# Substitutions in a nanobody designed against a plant ACB domain

The target is an ACB domain-containing protein from Mesangiospermae.

Target sequence: MGLKEDFEEYAEKAKALPETQSTSNEDKLILYGLFKHATVGVANTARPGMCNMRERAKWDAWEAVKDKSKEEAMNDYITKVKQLQEEAAAAGAC

Starting nanobody, numbered sequentially along the chain: QVQLQESGGGLVQAGGSLRLSCAASGNTLSILSMGWYRQAPGKEREFVAAIGIFGRTEYADSVKGRFTISRDNAKNTVYLQMNSLKPEDTAVYYCASRGSGYWGQGTQVTVSS

Backbone model:
């Protein structure tokens, strides 16, 4: 099973990470940035203006990973989803 | 949530071409595999084409060789190029995110003889 297939698998699993306390807005932004870099590459759009703070935060998360290769972004995405799944399981067990 | 908006439908003569677009907005992390479906009056909705996030495609037998699905991940947009259109292609065409259950409002395609 290849890296792209693994990435797609974990992107599907990430849909099941609900808006619980175990998945913060910061974590959602990290996943967004890695996902965009893995599927698009370096951000080629202007940073959104102050009137669009949600879109601005998403763009900043995407820009923050610009120095990674697409392969690094895929691996880091997979690792992050695994961490969040483990944190969600631990919170439910306690 | 994800919003899907189709465009590009219309009236075209048999043998003609149309290009449909499906623009996605909102939570783009839930947009992985995308597809086109169609529903003619009095018929069940049927699969037309699908494309994965990295470009793998699938087509219904009835459209192979005539329709081409593509996507632009930077724009969160999926396209359906429809060539050699036939009257039996007349339907409402829906864009959908496969597995996530999001659907567009549909765009009418009418092929006259």
């Amino acid at each position: 099973m290849g890296l792209k297939e693994d990435f797609e698998e974990y992107a599907e699993k990430a849909k099941a990470l609900p808006e619980t306390q175990s998945t913060s807005n910061e974590d959602k932004l990290i996943l967004y940035g890695l996902f965009k870099h893995a599927t698009v590459g370096v951000a080629n759009t202007a940073r959104p203006g102050m009137c669009n703070m949600r879109e601005r935060a998403k763009w900043d998360a995407w820009e923050a990973v610009k120095d990674k290769s697409k392969e690094e972004a895929m691996n880091d995405y997979i690792t992050k989803v695994k961490q969040l799944q483990e944190e969600a399981a631990a919170a439910g067990a306690c | 949530q994800v919003q899907l908006q189709e465009s590009g439908g219309g009236l075209v003569q048999a043998g003609g071409s149309l290009r449909l677009s499906c623009a996605a907005s909102g939570n783009t992390l839930s947009i992985l595999s995308m597809g086109w479906y169609r529903q003619a009056p009095g018929k069940e909705r049927e699969f037309v084409a699908a494309i994965g996030i990295f470009g793998r495609t699938e087509y219904a037998d009835s459209v192979k060789g005539r329709f081409t699905i593509s996507r632009d991940n930077a724009k969160n947009t999926v396209y359906l190029q429809m060539n050699s259109l036939k009257p039996e292609d007349t339907a409402v065409y829906y864009c959908a995110s496969r597995g996530s259950g999001y659907w567009g409002q549909g765009t009418q395609v009418t092929v006259s003889s």

All structures and binding effects described here are computational predictions, with no experimental measurement behind them.

## F54E, R56M and R98S

In the nanobody's CDR2, F54 rests against target K4, F7, E8 and M74, and R56 forms salt bridges with target E5 and E8. R98, in CDR3, only grazes target K15. With F54E, R56M and R98S, the design ranks lower than the starting sequence, which remains the parent. No reliable binding arrangement emerges. Removing positive charge and adding a carboxylate beside the target's glutamates probably creates repulsion, although the substitutions cannot be judged separately.

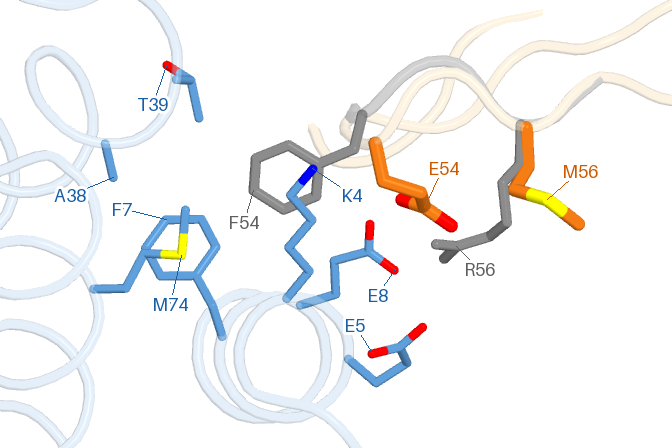
F54E and R56M are overlaid on the parent's pose near target E5, F7 and E8, with old side chains in gray, new ones in orange and target residues in blue. Throughout, dashed lines are the polar contacts of just the one model drawn; the discussion ignores those that don't recur across predictions.

## T28R, L29I, L32A and F54M

In CDR1, T28 brushes target Y32 and F35, L29 lies against both rings, and L32 contacts target A11, E12, K15 and F35. Changing these to arginine, isoleucine and alanine, together with F54M, gives a design predicted to bind worse. Its position on the target is uncertain. The nonpolar surface lost with L32A is one possible cause.

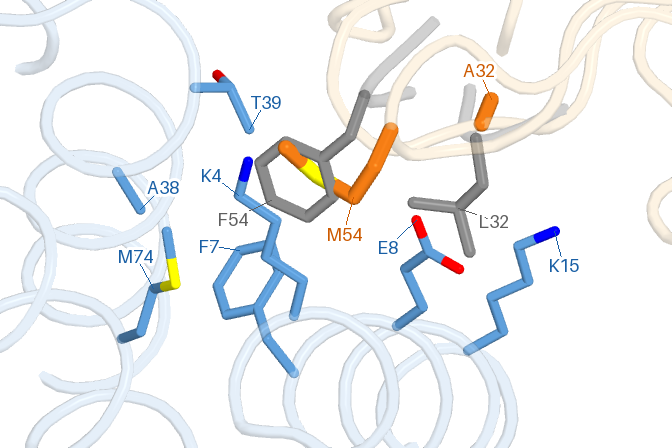
F54M and L32A are overlaid on the parent's pose near target F7, E8 and K15.

## T28Y

T28Y alone replaces the small threonine, at the edge of target Y32 and F35, with an aromatic residue. The predicted effect is positive, and this design becomes the parent sequence.

Y28 sits against both target rings and hydrogen-bonds to target Y77. Its neighbors adjust: binder L29 moves from those rings to target A14 and K15, binder I53 gains contact with target F35, and binder L32 loses contact with target K15. Tyrosine probably suits this site because it offers both a broad face for aromatic packing and a hydroxyl that can reach a polar partner.

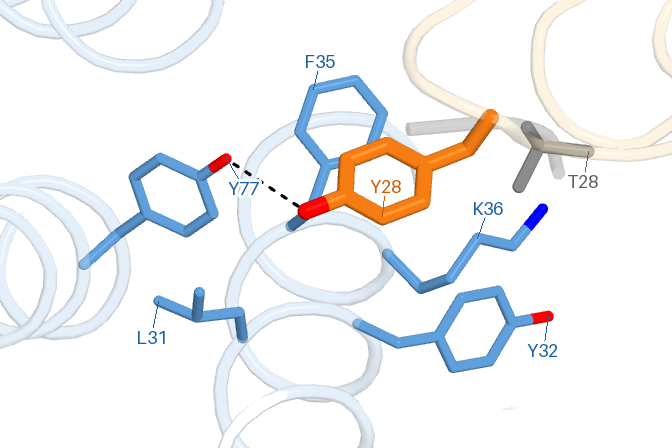
T28Y is shown with target Y32, F35 and Y77.

## Y28I, L29I, M34L and S100Y

This design places isoleucine at both Y28, with its aromatic contacts, and L29, beside target A14 and K15. It also carries M34L, at a position without steady target contact, and S100Y, at one now only skimming target K15. It ranks far below the parent sequence and has no dependable pose. Isoleucine cannot supply the ring or hydroxyl of Y28, which may account for part of the loss.

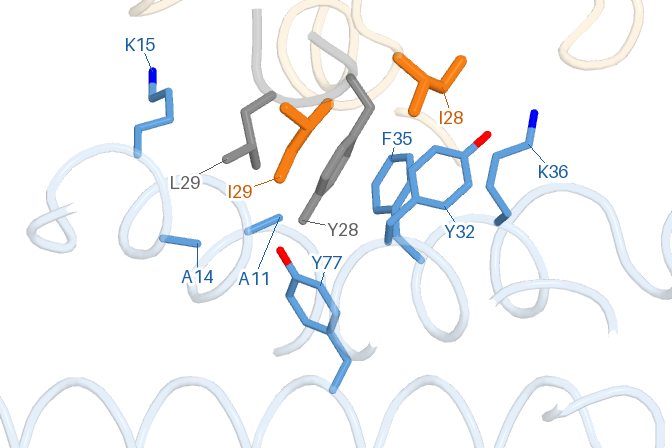
Y28I and L29I are shown with target K15, Y32, F35 and Y77.

## Y28W, L29K, L32F and F54R

Y28W and L32F enlarge two binder residues that touch target F35. L29K alters the leucine beside target K15, and F54R alters the ring now lodged among target K4, F7, E8, T39 and M74. The design is expected to be a much weaker binder, and its placement is unresolved. Crowding is plausible, as is repulsion between the new positive charges and the target's lysines.

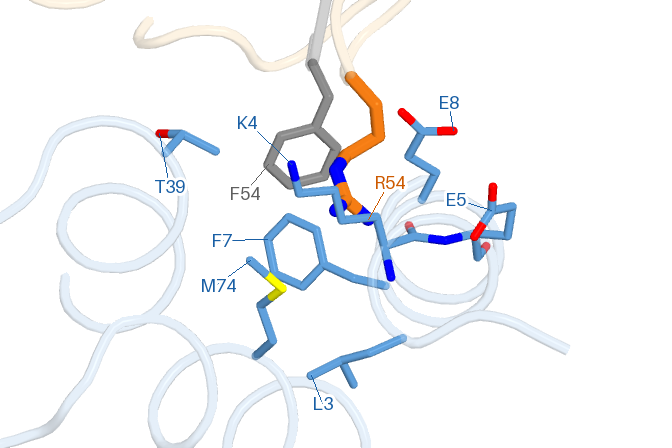
F54R is overlaid on the parent's pose near target K4, F7, E8 and M74.

## Y28M, L32V, I53R and S100W

Here Y28M removes the hydroxyl bonded to target Y77, and L32V shortens the side chain against target A11, E12 and F35. I53R changes a contact with target E8, F35 and T39, while S100W adds bulk near target K15. The predicted effect is strongly negative. With no trustworthy complex to inspect, disrupted packing around target F35 is only a conjecture.

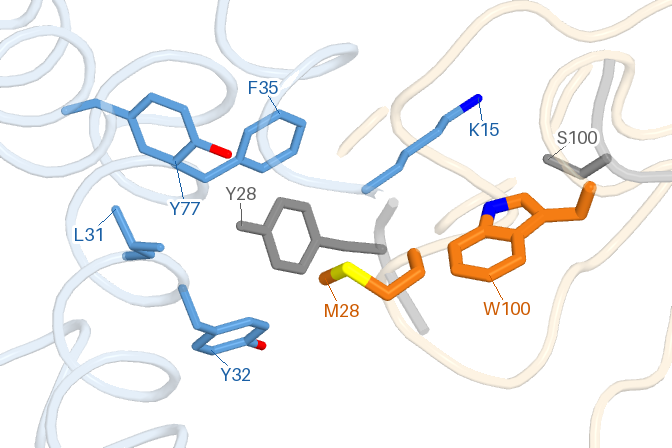
S100W and Y28M are overlaid on the parent's pose near target K15, Y32 and F35.

## Y28P, I31F, F54L and G99S

Y28P and F54L remove the binder's rings from target Y32 and F35 and from target F7 and M74, respectively. I31F and G99S affect residues with no lasting target contact. Together they are predicted to be very harmful, and no clear binding mode remains. Proline gives up the tyrosine's interactions and restricts the backbone, so it may also distort CDR1.

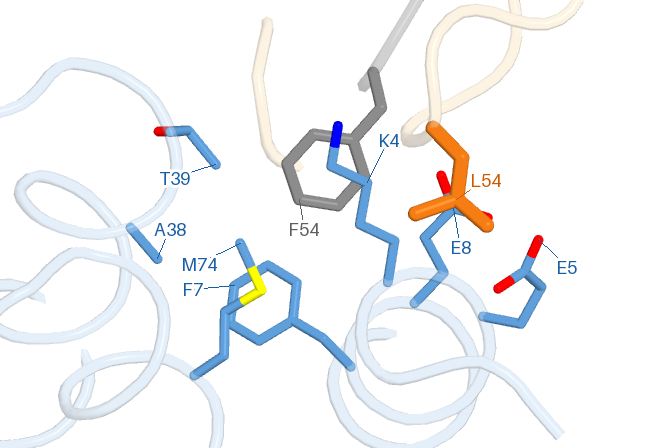
F54L is overlaid on the parent's pose near target F7, E8 and M74.

## L32R

Binder L32 lies against target A11, E12 and F35, and L32R is the only substitution in this design. It ranks far lower than the parent sequence, without a credible pose. Although target E12 could offer a salt bridge, the alanine and phenylalanine make much of this site nonpolar. The likely explanation is that leucine fits it closely, whereas a long, charged side chain is costly to bury there.

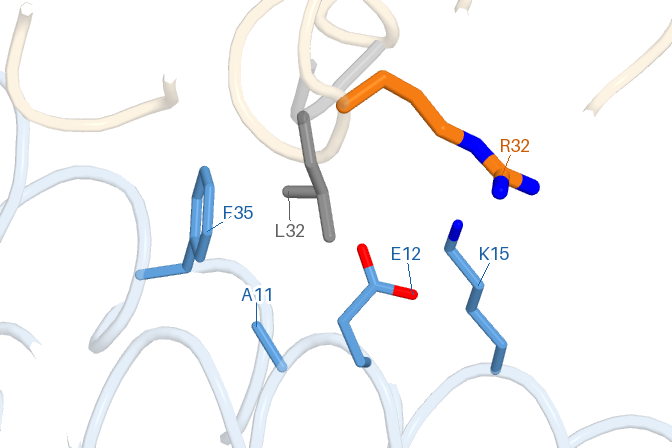
L32R is overlaid on the parent's pose near target A11, E12 and F35.

## Y28P, L29F and F54L

Y28P and F54L, at the contacts with target Y32 and F7, are now combined with L29F, beside target A14 and K15. The design is predicted to bind much worse, and its orientation cannot be established. A new ring at position 29 apparently does not make up for the two removed, and could itself be too bulky.

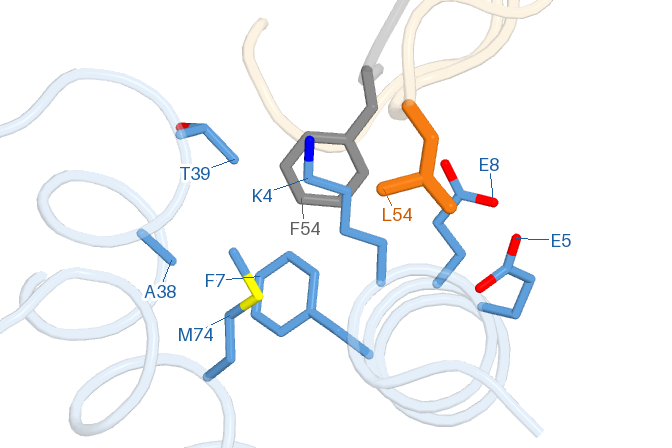
F54L is overlaid on the parent's pose near target K4, F7 and M74.

## I53R

I53R on its own replaces the branched side chain touching target E8, F35 and T39. A much weaker binder is expected, and the model finds no convincing complex. Position 53 seems to need compact nonpolar packing despite the nearby glutamate. This substitution could therefore have been enough to spoil the earlier combination that included it.

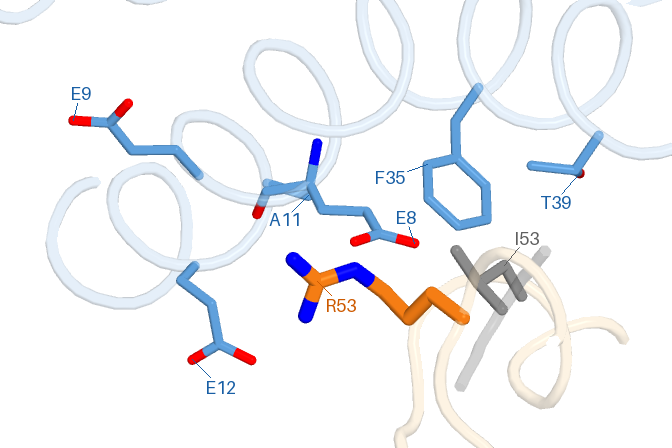
I53R is overlaid on the parent's pose near target E8, F35 and T39.

## L29I, I53V, F54Y and S100L

L29I rebranches the side chain beside target A14 and K15, and I53V trims the one against target F35 and T39. F54Y adds a hydroxyl near target F7 and M74, and S100L replaces a marginal polar contact with target K15. The design ranks far lower and yields no reliable pose. Most of these changes are conservative, and the contacts do not reveal which is responsible.

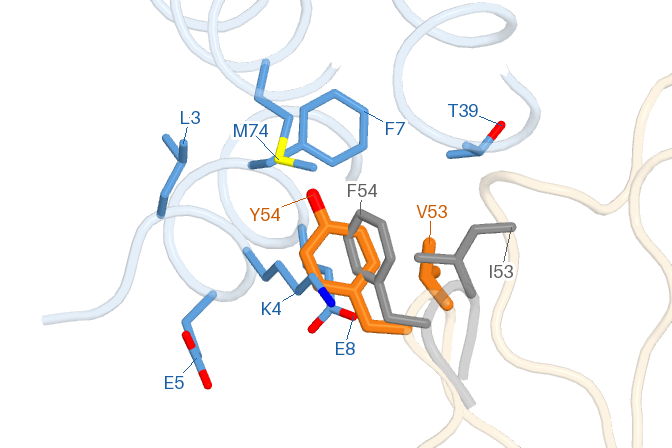
F54Y and I53V are overlaid on the parent's pose near target F7, E8 and T39.

## Y28F, L29G and F54V

Y28F deletes the hydroxyl that reaches target Y77, L29G removes the side chain beside target A14 and K15, and F54V shrinks the residue against target F7 and M74. The predicted effect is large and negative, with the binding geometry left uncertain. Every substitution takes atoms out of the interface, so their losses may accumulate.

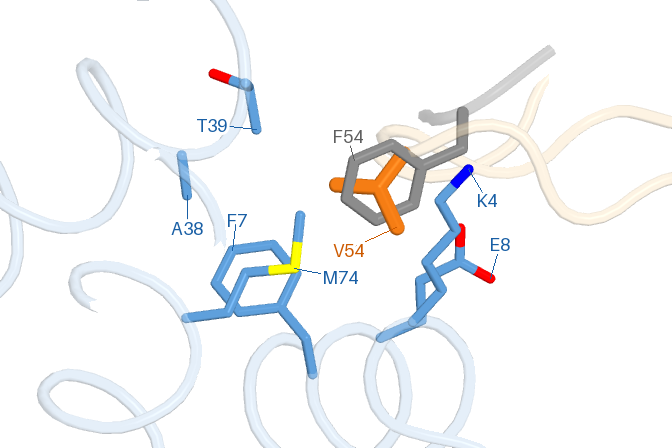
F54V is shown with target F7, E8 and M74.

## Y28N, L32K, I53M and F54L

Binder Y28, L32 and I53 all touch target F35, while F54 adjoins target F7. Replacing them with asparagine, lysine, methionine and leucine is predicted to be very harmful. No well-defined complex results. L32K plausibly shares the difficulty of L32R, bringing charge onto a largely nonpolar surface, but it is not isolated here.

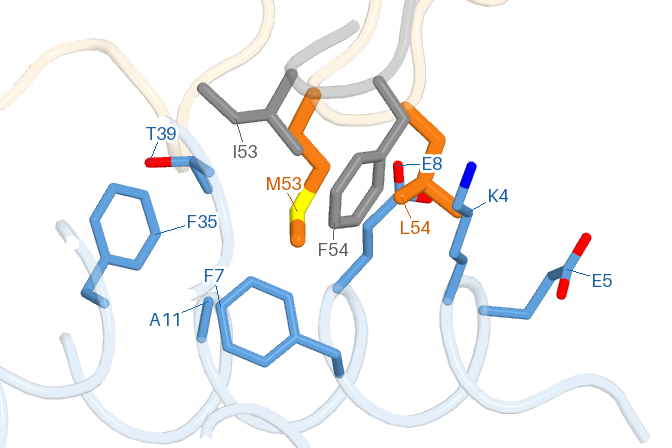
F54L and I53M are overlaid on the parent's pose near target F7, E8 and F35.

## G52R, F54M and G99S

G52R in CDR2 and G99S in CDR3 add side chains where the binder has no steady target contact. F54M exchanges the ring among target K4, F7, E8, T39 and M74 for a flexible chain. This design is predicted to bind much better and becomes the parent sequence.

R52 lies along target E8 and forms a salt bridge with it. M54 keeps the phenylalanine's packing partners except T39 and adds a backbone hydrogen bond to E8. S99 makes a backbone hydrogen bond to target K15, and binder L29 gains contact with target A11. Arginine at 52 seems able to reach the acidic surface without displacing a hydrophobic contact, unlike arginine at 32 or 53. Credit belongs to the combination, however, and both F54M and G99S have also appeared in lower-ranking designs.

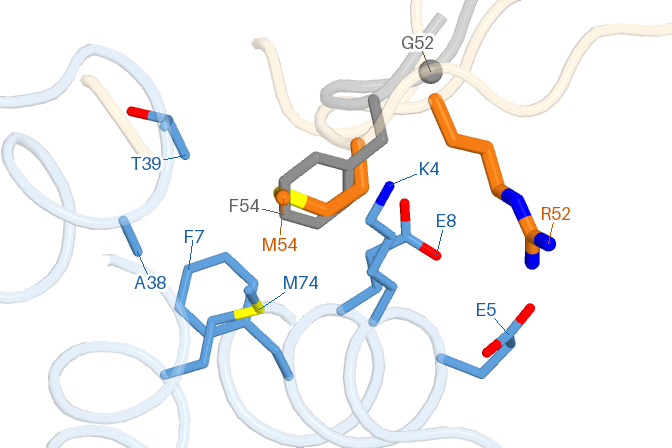
F54M and G52R are shown with target K4, F7, E8 and M74.

## L29Q, L32M, R56Y and S99L

L29Q and L32M change the leucines that between them cover target A11, E12, A14, K15 and F35. R56Y replaces the salt-bridging partner of target E5, and S99L alters the residue bonded to target K15. The design ranks lower than the parent sequence.

Q29 retains only K15, M32 trades E12 for E8, and Y56 has no persistent target contact. L99 touches E12 but lacks the hydrogen bond to K15. Binder Y28 gains packing against target Y77, yet the lost polar interactions probably outweigh this.

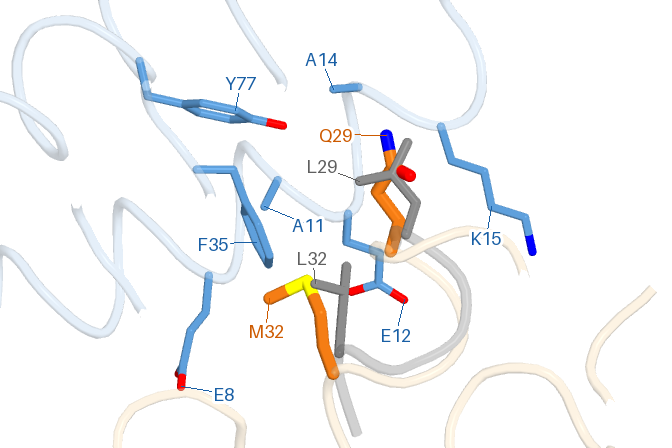
L32M and L29Q are shown with target A11, E12, K15 and F35.

## Y28D, L32Q and S99L

Y28D and L32Q put polar groups in place of the binder's packing against target Y32, F35 and A11, and S99L again changes the partner of target K15. The design is expected to be a far weaker binder and cannot be placed with confidence. Aspartate and glutamine are probably poor partners for these nonpolar surfaces, since burying them strips away their water.

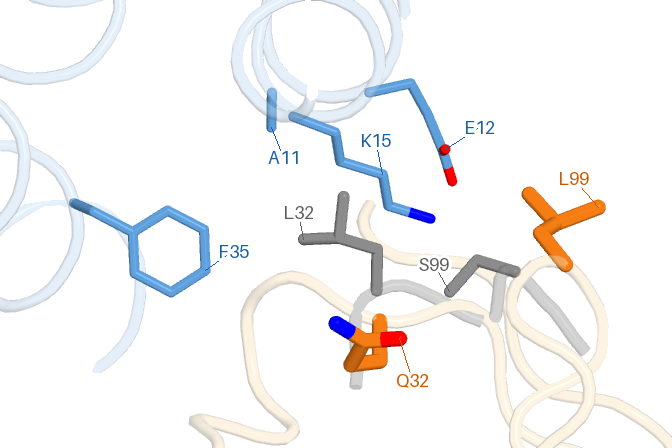
L32Q and S99L are overlaid on the parent's pose near target E12, K15 and F35.

## Y28I, R52S and M54F

Y28I changes the residue bonded to target Y77, while R52S and M54F change two that engage target E8. The predicted effect is strongly negative.

I28 still touches target Y32 and F35 but cannot bond to Y77. S52 offers E8 only a hydrogen bond, and F54 regains target T39 while losing the backbone bond to E8. Elsewhere, binder L29 reaches target F35 and binder R56 pairs with E8, while framework N73 loses its packing against T39. Much of the packing thus survives, which suggests that the specific polar interactions of Y28, R52 and M54 matter collectively.

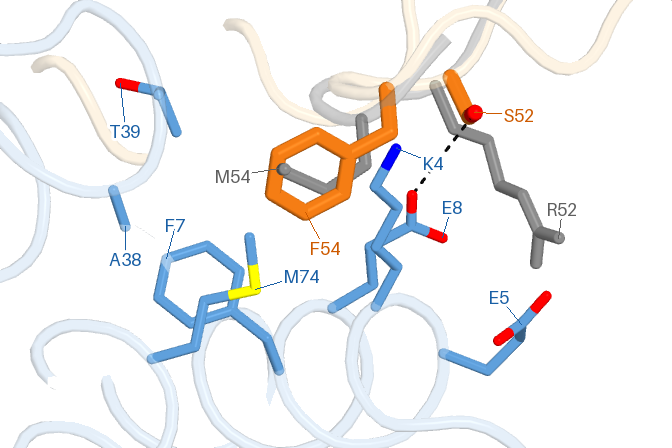
M54F and R52S are shown with target F7, E8, T39 and M74.

## Y28D, I53Y, M54K and S99H

Y28D and M54K introduce charges where the binder meets target Y32 and F35, and target F7 and M74. I53Y enlarges the contact with target T39, and S99H alters the one with target K15. The design is predicted to bind far worse, with no dependable pose. Charge at both hydrophobic sites is a likely cause, perhaps compounded by crowding at 53.

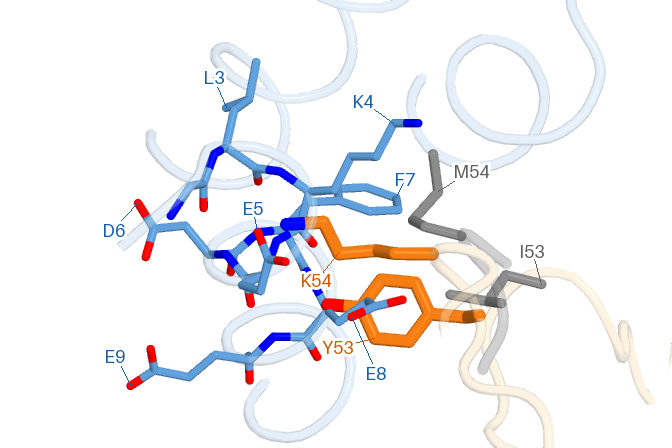
M54K and I53Y are overlaid on the parent's pose near target K4, F7 and E8.

## L29N, S33V, I53V and S99N

L29N changes the leucine against target A11, A14 and K15, and I53V shortens the residue against target E8, F35 and T39. S99N modifies the partner of target K15, while S33V affects a residue with no steady target contact. The design ranks higher, and all four substitutions are retained.

N99 keeps the backbone bond to K15 and adds a hydrogen bond to target E12, and binder Y28 now also packs against target Y77. N29 touches only K15, V53 gives up F35, and V33 still makes no lasting contact. The added interactions may outweigh the reduced packing, although no substitution is tested alone.

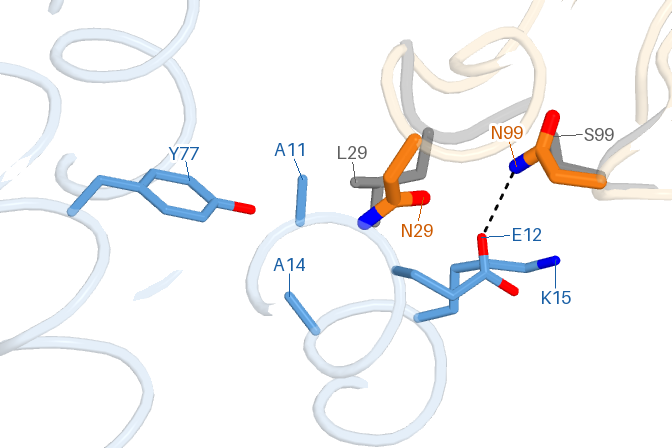
L29N and S99N are shown with target A11, E12, K15 and Y77.

## The resulting design

The highest-ranking design carries T28Y, L29N, S33V, G52R, I53V, F54M and G99N. It is predicted to bind much better than the starting nanobody, and its interface is modelled with confidence.

Final sequence: QVQLQESGGGLVQAGGSLRLSCAASGNYNSILVMGWYRQAPGKEREFVAAIRVMGRTEYADSVKGRFTISRDNAKNTVYLQMNSLKPEDTAVYYCASRNSGYWGQGTQVTVSS

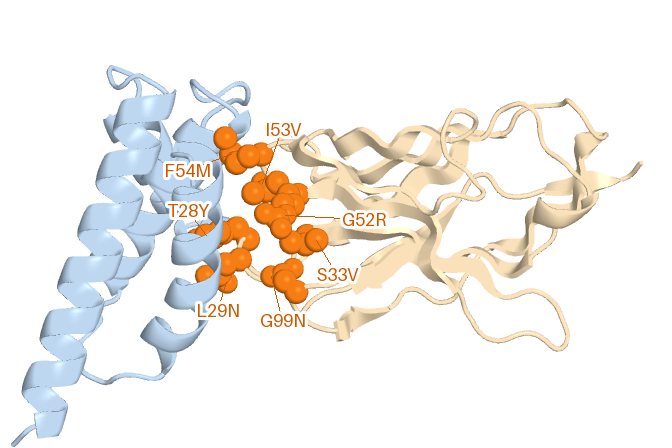
The whole final complex is shown with the target in pale blue, the binder in pale orange and side chains that differ from the start as orange spheres.

## What the predictions favor at this target

The predictions favor hydrophobic packing bordered by well-placed polar groups. Tyrosine at binder position 28 has the most direct support, covering target Y32 and F35 while bonding to Y77. Leucine at 32 suits target A11, E12 and F35, and a compact aliphatic residue, valine or isoleucine, suits position 53 beside target E8 and T39. Position 54 takes a hydrophobic side chain against target F7 and M74, with methionine favored in combination with R52 and a small polar residue at 99.

Around this packing, the favored design has arginines at 52 and 56 paired with target E8 and E5. Binder N99 bonds to target E12 and K15, S100 to target K15, and framework N73 to the backbone of target T39. Position 29 can accept asparagine in this setting.

The clearest substitutions to avoid are arginines at 32 and 53, each predicted to be very harmful alone. Designs that replace Y28 or put charge at 54 also rank lower, though always alongside other changes. Positive charge appears useful where it can reach a target glutamate while leaving the nonpolar contacts intact.